The surface that this nanobody covers on the Holdemania PTS N-acetylglucosamine transporter subunit IIBC is made of helices and adjoining loops, and includes the pair of phenylalanines that ends the sequence shown. Every structure and outcome described here is computed, and none is measured.

Target sequence: MRKFLIATHGTLASGIQNALRIITGEIDRVMVIDAFAGPENPVNQIQIYFDQLNDQDEVIILTDLPGGSVNQMLIRYVKRPQTHLVSGVNLSLVLALILDPGEMDTCSLIRQAIPEARQQMLYINEKVEQMSAELNAFF

Starting nanobody: QVQLQESGGGLVEAGGSLRLSCLGSGLTRRLSRRGWFRQAPGKEREFVASIDLGGGTPNYADSVKGRFTISRDNAKNTVYLQMSSLKPEDTAVYYCAGGLYSFRLVWGQGTQVTVSS

The two are predicted to dock like this:
């Protein structure tokens, strides 16, 4: 089963999960770790998550900062089969990954989703001026 | 992939009514809005109507306000365009469109509407 672990400094992970629930209604495959938001050790939370996985489970790990401690705690898990680590999480990236119907292999999906998510970081003031009148009217 | 298929086009007399349907299939949860464009012969494609799938207010082109109504049936994954008081200038190929959260559009193949005088 393709599962998602979102792990971030503070409650960013829970915030993304809440937005996903509102937009899609589907969060069954999404687990979150709000690192340093409470007394629990993030290393232990990560260990518990991976200990509870089935051997057949595929995991996409989504972290905030690539040079940050949360990402560093998770790097060792890329050695696990069918485990993928992606930093720089945002809502657009998670939507692109979770809404895939399972027709693509995961590596190909990730390679497609990252540039798609990056392209959605727009300065809307400029985008609106550059868009056709019909596109502006539609949206 | 998102796929959109129009139906319901045809020939209708001026003053008449027609309802277009747009069936969605595939990854339609990637769509934030659905709507309609049209293209008359020799003219550029123009916006007709759109509707938010999350509960927002429909948008209409000025030329169709009060005559056309867009609606949706989420259970059937279908969006409708009810056209009333049709005029010869409404003659066009009508395209269903889906708006992705990324500000990109996906298109159906179009259905011909012809309004005779």
């Amino acid at each position: 089963m393709r599962k998602f672990l979102i792990a971030t400094h503070g409650t960013l992970a829970s915030g993304i999960q809440n937005a996903l629930r509102i937009i899609t209604g589907e969060i069954d495959r999404v687990m979150v770790i709000d690192a340093f938001a409470g007394p629990e050790n993030p290393v232990n939370q990560i260990q518990i998550y991976f200990d509870q996985l089935n051997d057949q489970d595929e995991v996409i790990i989504l972290t905030d900062l690539p040079g940050g401690s949360v990402n560093q705690m998770l790097i060792r898990y890329v050695k696990r089969p069918q485990t993928h680590l992606v930093s720089g999480v945002n809502l657009s990236l998670v939507l692109a990954l979770i809404l895939d119907p399972g027709e693509m292999d995961t590596c190909s999906l990730i390679r497609q989703a990252i540039p798609e998510a990056r392209q959605q970081m727009l300065y809307i003031n400029e985008k609106v001026e550059q868009m056709s009148a019909e596109l502006n009217a539609f949206f | 992939q998102v796929q959109l298929q129009e139906s319901g086009g045809g020939l209708v007399e001026a003053g008449g009514s027609l309802r277009l349907s747009c069936l969605g299939s595939g990854l339609t949860r990637r769509l934030s809005r659905r709507g309609w464009f049209r293209q008359a012969p020799g003219k550029e494609r123009e916006f007709v109507a759109s509707i938010d799938l999350g509960g927002g207010t429909p948008n209409y082109a000025d030329s169709v306000k009060g005559r056309f109504t867009i609606s949706r049936d989420n259970a059937k994954n279908t969006v409708y365009l009810q056209m009333s008081s049709l005029k010869p200038e409404d003659t066009a190929v009508y395209y269903c469109a889906g708006g992705l959260y990324s500000f990109r559009l996906v298109w159906g193949q179009g259905t011909q509407v012809t309004v005779s005088s």

Numbering is sequential along each chain and follows no antibody scheme. All replacements are in the binder's three variable loops, CDR1 to CDR3.

## Design 1: positions 103 and 105

The predicted effect of changing phenylalanine 103 to tyrosine and leucine 105 to phenylalanine is that binding gets neither stronger nor weaker. In CDR3, Tyr103 still rests on target Ile124, Met131 and Phe139 but leaves Lys127. Phe105 meets target Leu135, Phe138 and Phe139, as leucine does. The larger side chains cover much the same hydrophobic surface, and the starting design is kept.

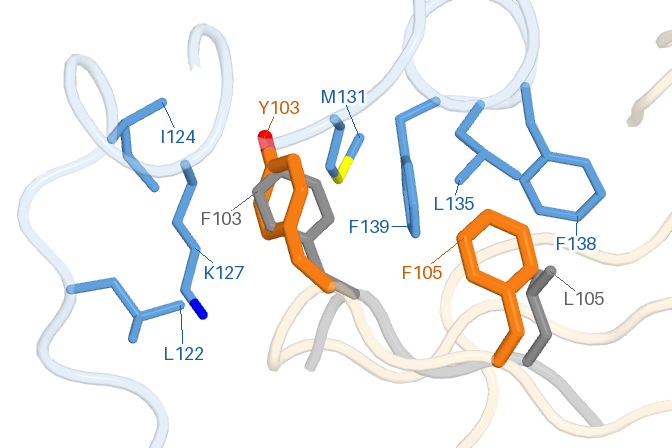
Phenylalanine 103 to tyrosine and leucine 105 to phenylalanine, old side chains gray and new ones orange, with target residues including Met131, Phe138 and Phe139 in blue. In every panel, a dashed line is a polar contact in that particular model; the description keeps to bonds found in a majority of the models.

## Design 2: positions 34, 98 and 102

The binder is changed by arginine 34 to leucine, glycine 98 to isoleucine and serine 102 to tyrosine. What follows is a predicted impairment of binding. Beforehand, positions 34 and 98 graze target Phe138, and Ser102 lies against target Gln120. The variant cannot be placed reliably, so crowding by isoleucine or tyrosine is only a possibility, and the design is dropped.

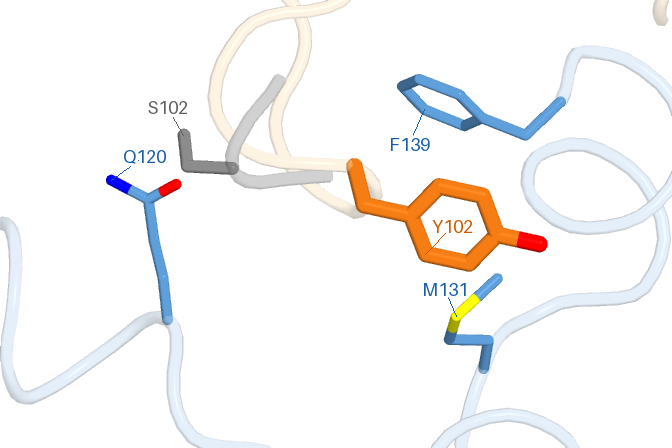
Serine 102 to tyrosine, overlaid on the earlier pose near target Gln120, Met131 and Phe139.

## Design 3: positions 34 and 103

Once arginine 34 and phenylalanine 103 are each changed to methionine, the binder is predicted to hold the target more tightly. Met34 remains marginal to target Phe138, while Met103 keeps target Lys127, Met131 and Phe139 and gives up Ile124. Binder Phe47 gains a backbone hydrogen bond to target Glu134, and binder Tyr101 settles on target Ile23. Flexible methionines may let the loops seat better, although neither is tested alone. Both are carried forward.

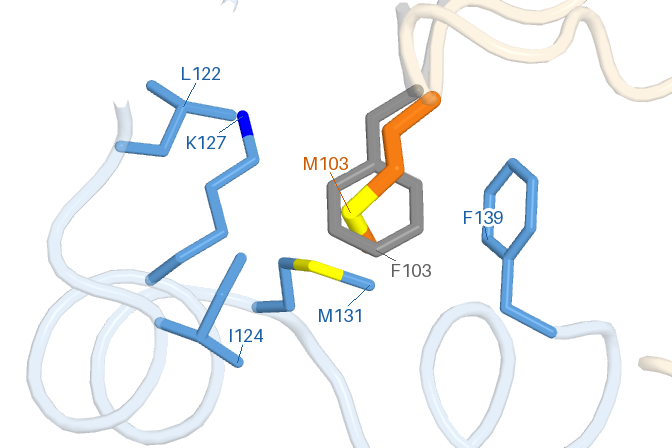
Phenylalanine 103 to methionine, among target Ile124, Lys127, Met131 and Phe139.

## Design 4: positions 27, 30 and 33

Changing leucine 27 to isoleucine, arginine 30 to tryptophan and arginine 33 to methionine is expected to weaken the complex greatly. In the best design so far, Leu27 contacts target Pro101, Arg30 skirts target Leu99, and Arg33 lies on target Phe138 and Phe139, hydrogen bonding to the Phe138 backbone. Methionine cannot donate that bond, but without a dependable model the cause stays uncertain. None of the replacements is kept.

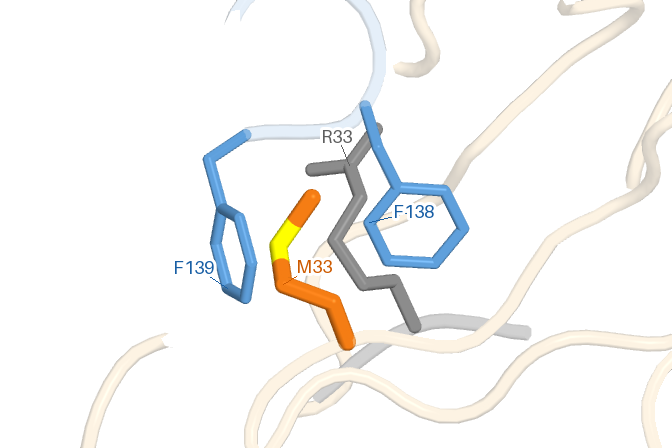
Arginine 33 to methionine, beside target Phe138 and Phe139.

## Design 5: positions 29 and 105

The sequence containing arginine 29 to lysine and leucine 105 to methionine is predicted to bind more tightly. Position 29 stays against target Leu99 and trades a salt bridge with target Glu26 for a hydrogen bond to the backbone of target Thr24. Met105 adds target Leu135 to the existing contacts with Phe138 and Phe139, perhaps because an unbranched chain reaches further. Either could contribute, and this becomes the best design so far.

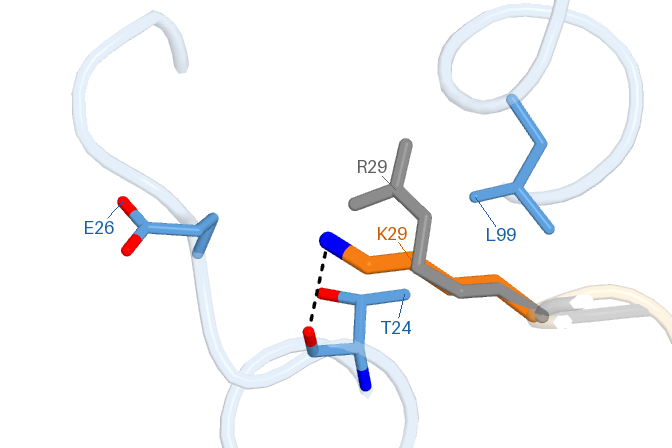
Arginine 29 to lysine, near target Thr24, Glu26 and Leu99.

## Design 6: positions 34 and 99

The expected effect of returning methionine 34 to arginine and changing glycine 99 to alanine is that binding gets weaker. Ala99 turns a glancing approach to target Phe138 and Phe139 into packing, while position 34 stays peripheral. Binder Arg45 gains a salt bridge to target Glu134, but hydrogen bonds from binder Arg33 to target Phe139 and from binder Phe47 to Glu134 disappear. These losses may outweigh the gains, and the design is set aside.

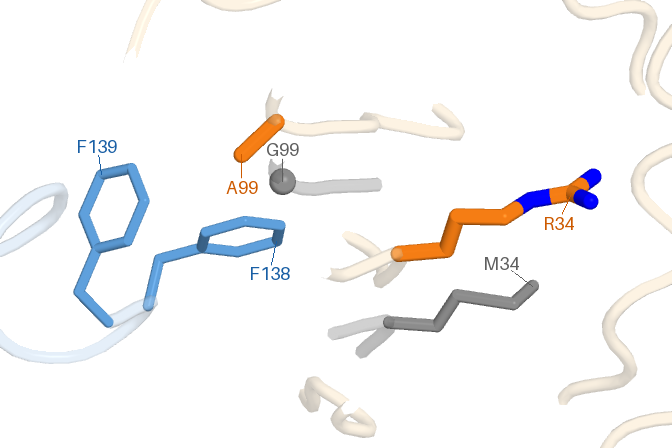
Glycine 99 to alanine and methionine 34 to arginine, with target Phe138 and Phe139.

## Design 7: positions 50 and 99

The binder is changed by serine 50 to arginine and glycine 99 to tyrosine. Severe impairment is predicted to follow, and neither replacement is retained. Ser50 in CDR2 sits against target Phe138 and hydrogen bonds to its backbone, with binder Gly99 also near that residue. Large side chains plausibly lack room here, though no trustworthy complex emerges to confirm it.

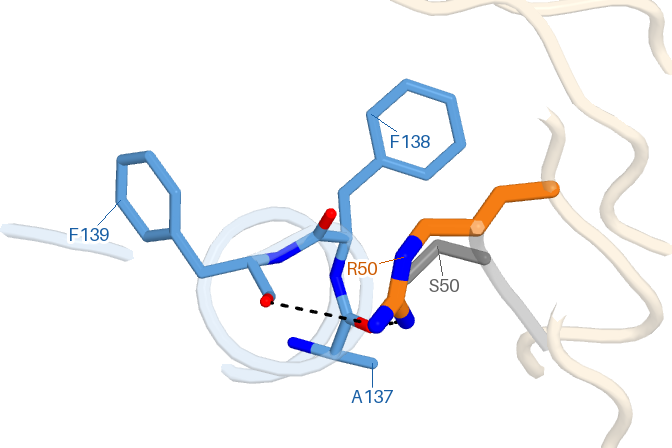
Serine 50 to arginine, beside target Ala137, Phe138 and Phe139.

## Design 8: positions 27 and 101

Once leucine 27 is changed to arginine and tyrosine 101 to leucine, the modelled binder holds the target more loosely. Leu27 and Tyr101 lie on target Pro101 and Ile23 respectively, whereas Arg27 only brushes target Gln112 and Glu116, and Leu101 only brushes target Gln120. Binder Arg33 also loses its hydrogen bond to target Phe139. Lost hydrophobic contact is a reasonable explanation, and the earlier residues stay.

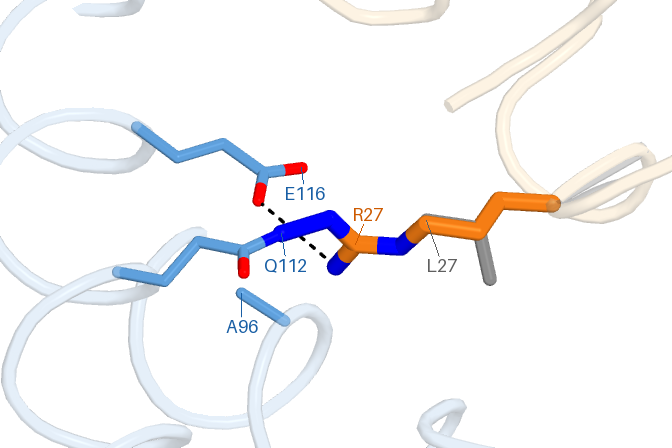
Leucine 27 to arginine, with the old binder overlaid on the new pose near target Ala96, Gln112 and Glu116.

## Design 9: positions 33, 34 and 35

Changing arginine 33 to histidine, methionine 34 to alanine and glycine 35 to serine is expected to weaken the complex sharply. Of these CDR1 residues, only Arg33 engages the target closely, hydrogen bonding to the backbones of its Phe138 and Phe139. Histidine may be too short to do so, but the variant's placement is unresolved. It is discarded.

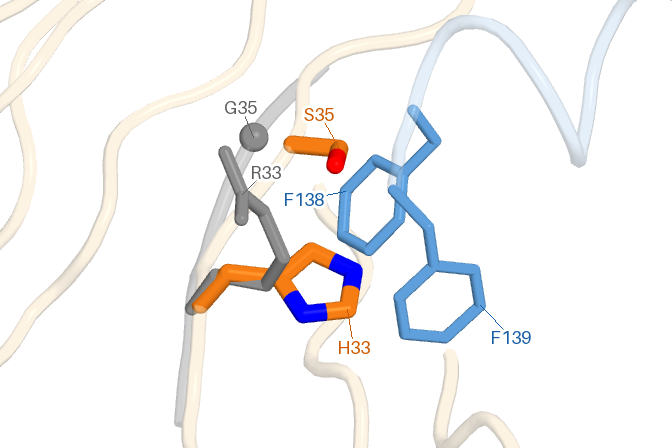
Arginine 33 to histidine and glycine 35 to serine, overlaid on the earlier pose by target Phe138 and Phe139.

## Design 10: positions 33, 100 and 102

The sequence containing arginine 33 to methionine, leucine 100 to arginine and serine 102 to glutamate is predicted to bind far more loosely. It removes the hydrogen bond donor at 33 and adds charges where Leu100 grazes target Phe139 and Ser102 meets target Gln120. With no reliable arrangement to inspect, these effects cannot be separated, and the best design so far stands.

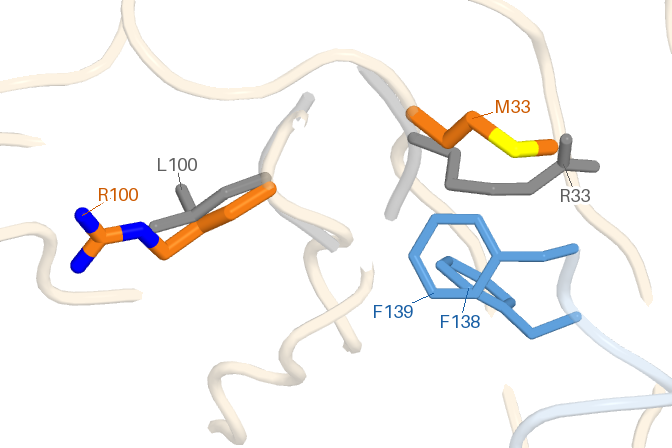
Arginine 33 to methionine and leucine 100 to arginine, around target Phe138 and Phe139.

## Design 11: positions 30, 35 and 102

The predicted effect of changing arginine 30 to glycine, glycine 35 to glutamate and serine 102 to aspartate is that binding gets much weaker. Originally, Arg30 skims the target from Leu99 to Pro101, Gly35 borders target Phe138, and Ser102 contacts target Gln120. Burying an acid beside an aromatic ring could be costly, although the variant yields no convincing model. It is not carried forward.

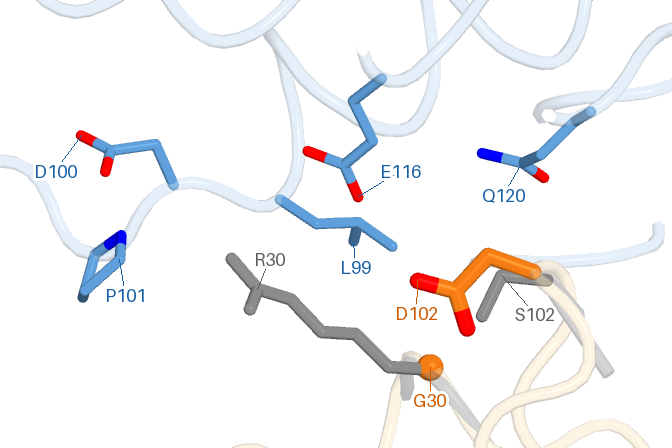
Serine 102 to aspartate and arginine 30 to glycine, overlaid on the earlier pose near target Leu99, Asp100, Glu116 and Gln120.

## Design 12: positions 50, 98 and 102

The binder is changed by serine 50 to alanine, glycine 98 to phenylalanine and serine 102 to histidine. The computed consequence is a large impairment, and the design is dropped. Alanine lacks the hydroxyl that bonds to target Phe138, while the new rings add bulk near that residue and target Gln120. Any of these might matter, since the bound geometry is uncertain.

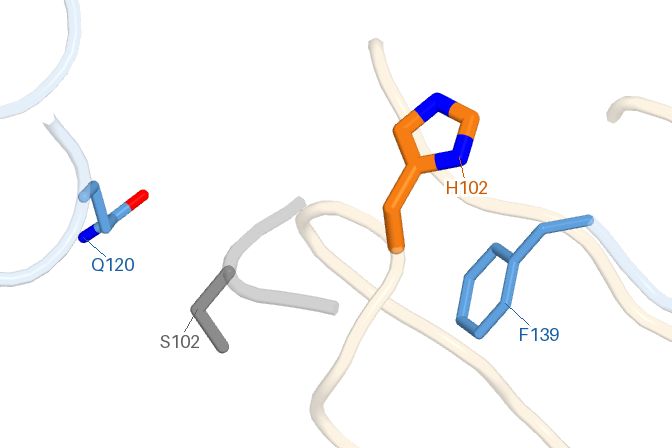
Serine 102 to histidine, overlaid on the earlier pose near target Gln120 and Phe139.

## Design 13: positions 30, 54 and 99

Once arginine 30 is changed to lysine, glycine 54 to isoleucine and glycine 99 to alanine, the binder is predicted to bind more tightly. Positions with little or no contact now meet hydrophobic partners: Lys30 lies along target Leu99, Ile54 reaches target Ile22, and Ala99 rests on target Phe139. This packing may offset the lost hydrogen bond from binder Arg33 to target Phe139. Ala99 also occurs in the less favorable sixth design, so its own value is unclear. All three are carried forward.

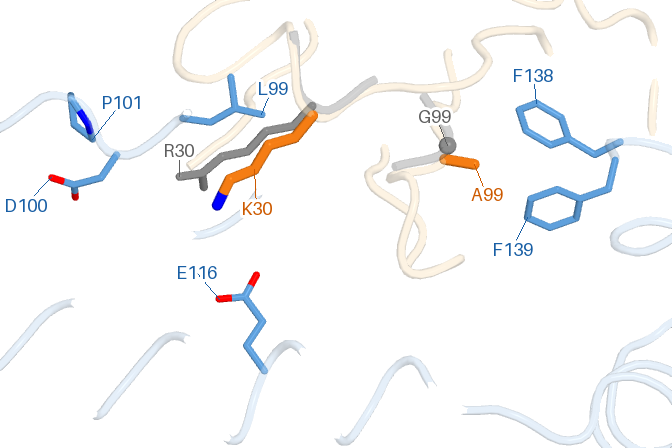
Arginine 30 to lysine and glycine 99 to alanine, with target residues including Leu99, Phe138 and Phe139.

## Design 14: positions 33 and 101

Changing arginine 33 to lysine and tyrosine 101 to leucine is expected to weaken the complex greatly. Lys33 hydrogen bonds to target Phe138 but no longer covers Phe139, and Leu101 leaves target Ile23. Binder Lys29 and Phe47 also lose hydrogen bonds, though binder Arg45 gains a salt bridge. The flat groups of arginine and tyrosine may pack better than their replacements, and both original residues are retained.

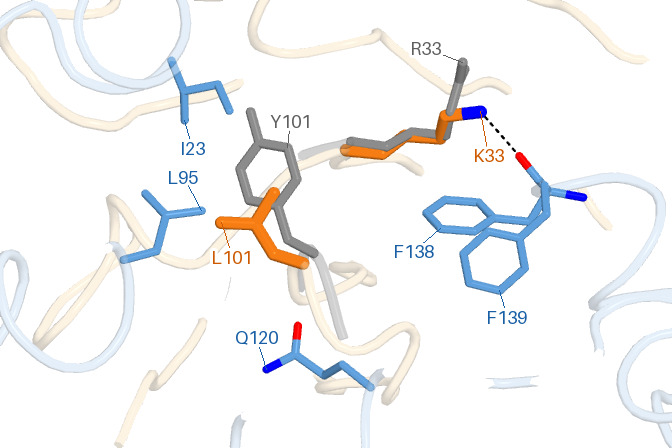
Arginine 33 to lysine and tyrosine 101 to leucine, with target Ile23, Gln120, Phe138 and Phe139.

## Design 15: positions 99 and 101

The sequence containing alanine 99 to valine and tyrosine 101 to phenylalanine is predicted to bind far more loosely. Phe101 keeps target Ile23, and Val99 extends from target Phe139 to Leu135 and Phe138. However, binder Phe47 loses its hold on target Glu134, and binder Ser50 its hydrogen bond to target Phe138. Branched valine may displace the target's tail, though the missing tyrosine hydroxyl could also matter. Neither replacement is kept.

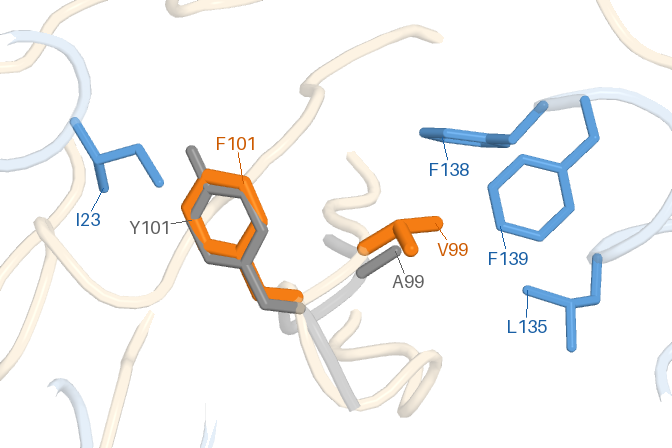
Alanine 99 to valine and tyrosine 101 to phenylalanine, with target Ile23, Leu135, Phe138 and Phe139.

## Design 16: positions 34 and 102

The expected effect of changing methionine 34 to tyrosine and serine 102 to threonine is that binding gets weaker. Position 34 still scarcely reaches target Phe138, and position 102 still meets target Gln120, but binder Met103 slips off target Met131. The local contacts do not explain the decline, and the design is set aside.

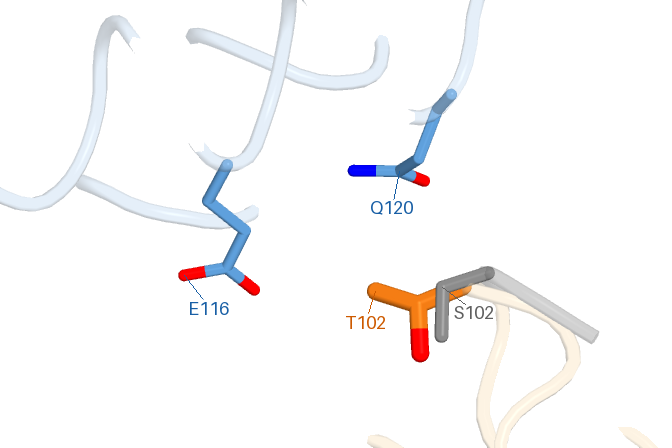
Serine 102 to threonine, near target Glu116 and Gln120.

## What the predictions favor

The thirteenth design is the best overall, with a confidently modelled interface and far better predicted binding than the start. It carries Lys29, Lys30, Met34, Ile54, Ala99, Met103 and Met105.

Final nanobody: QVQLQESGGGLVEAGGSLRLSCLGSGLTKKLSRMGWFRQAPGKEREFVASIDLIGGTPNYADSVKGRFTISRDNAKNTVYLQMSSLKPEDTAVYYCAGALYSMRMVWGQGTQVTVSS

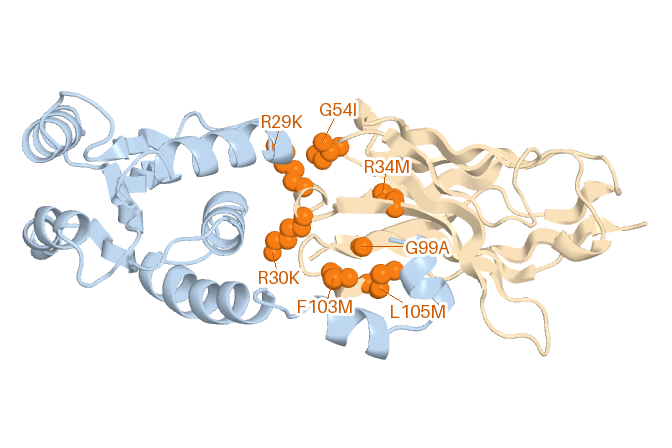
The whole final complex, target pale blue and binder pale orange, with side chains that differ from the start as orange spheres.

The predictions favor a binder that encloses target Phe138 and Phe139. On the binder, this means aromatic framework residues Phe37 and Phe47, arginine at 33, flexible hydrophobic methionines at 103 and 105, and polar Ser50 and Asn59 to bond with the target backbone. Around that core, binder Leu27, Ile54 and Tyr101 cover target Pro101, Ile22 and Ile23 respectively. Binder Lys29 and Lys30 lie on target Leu99, with Lys29 also pairing with target Thr24 and Glu26.

The predictions disfavor every design that replaces binder Arg33, Ser50, Tyr101 or Ser102, enlarges Gly35 or Gly98, or goes beyond alanine at 99. Because replacements always come in groups, these remain inferences, but together they suggest keeping the small residues around the terminal phenylalanines small and adding hydrophobic contact at the rim.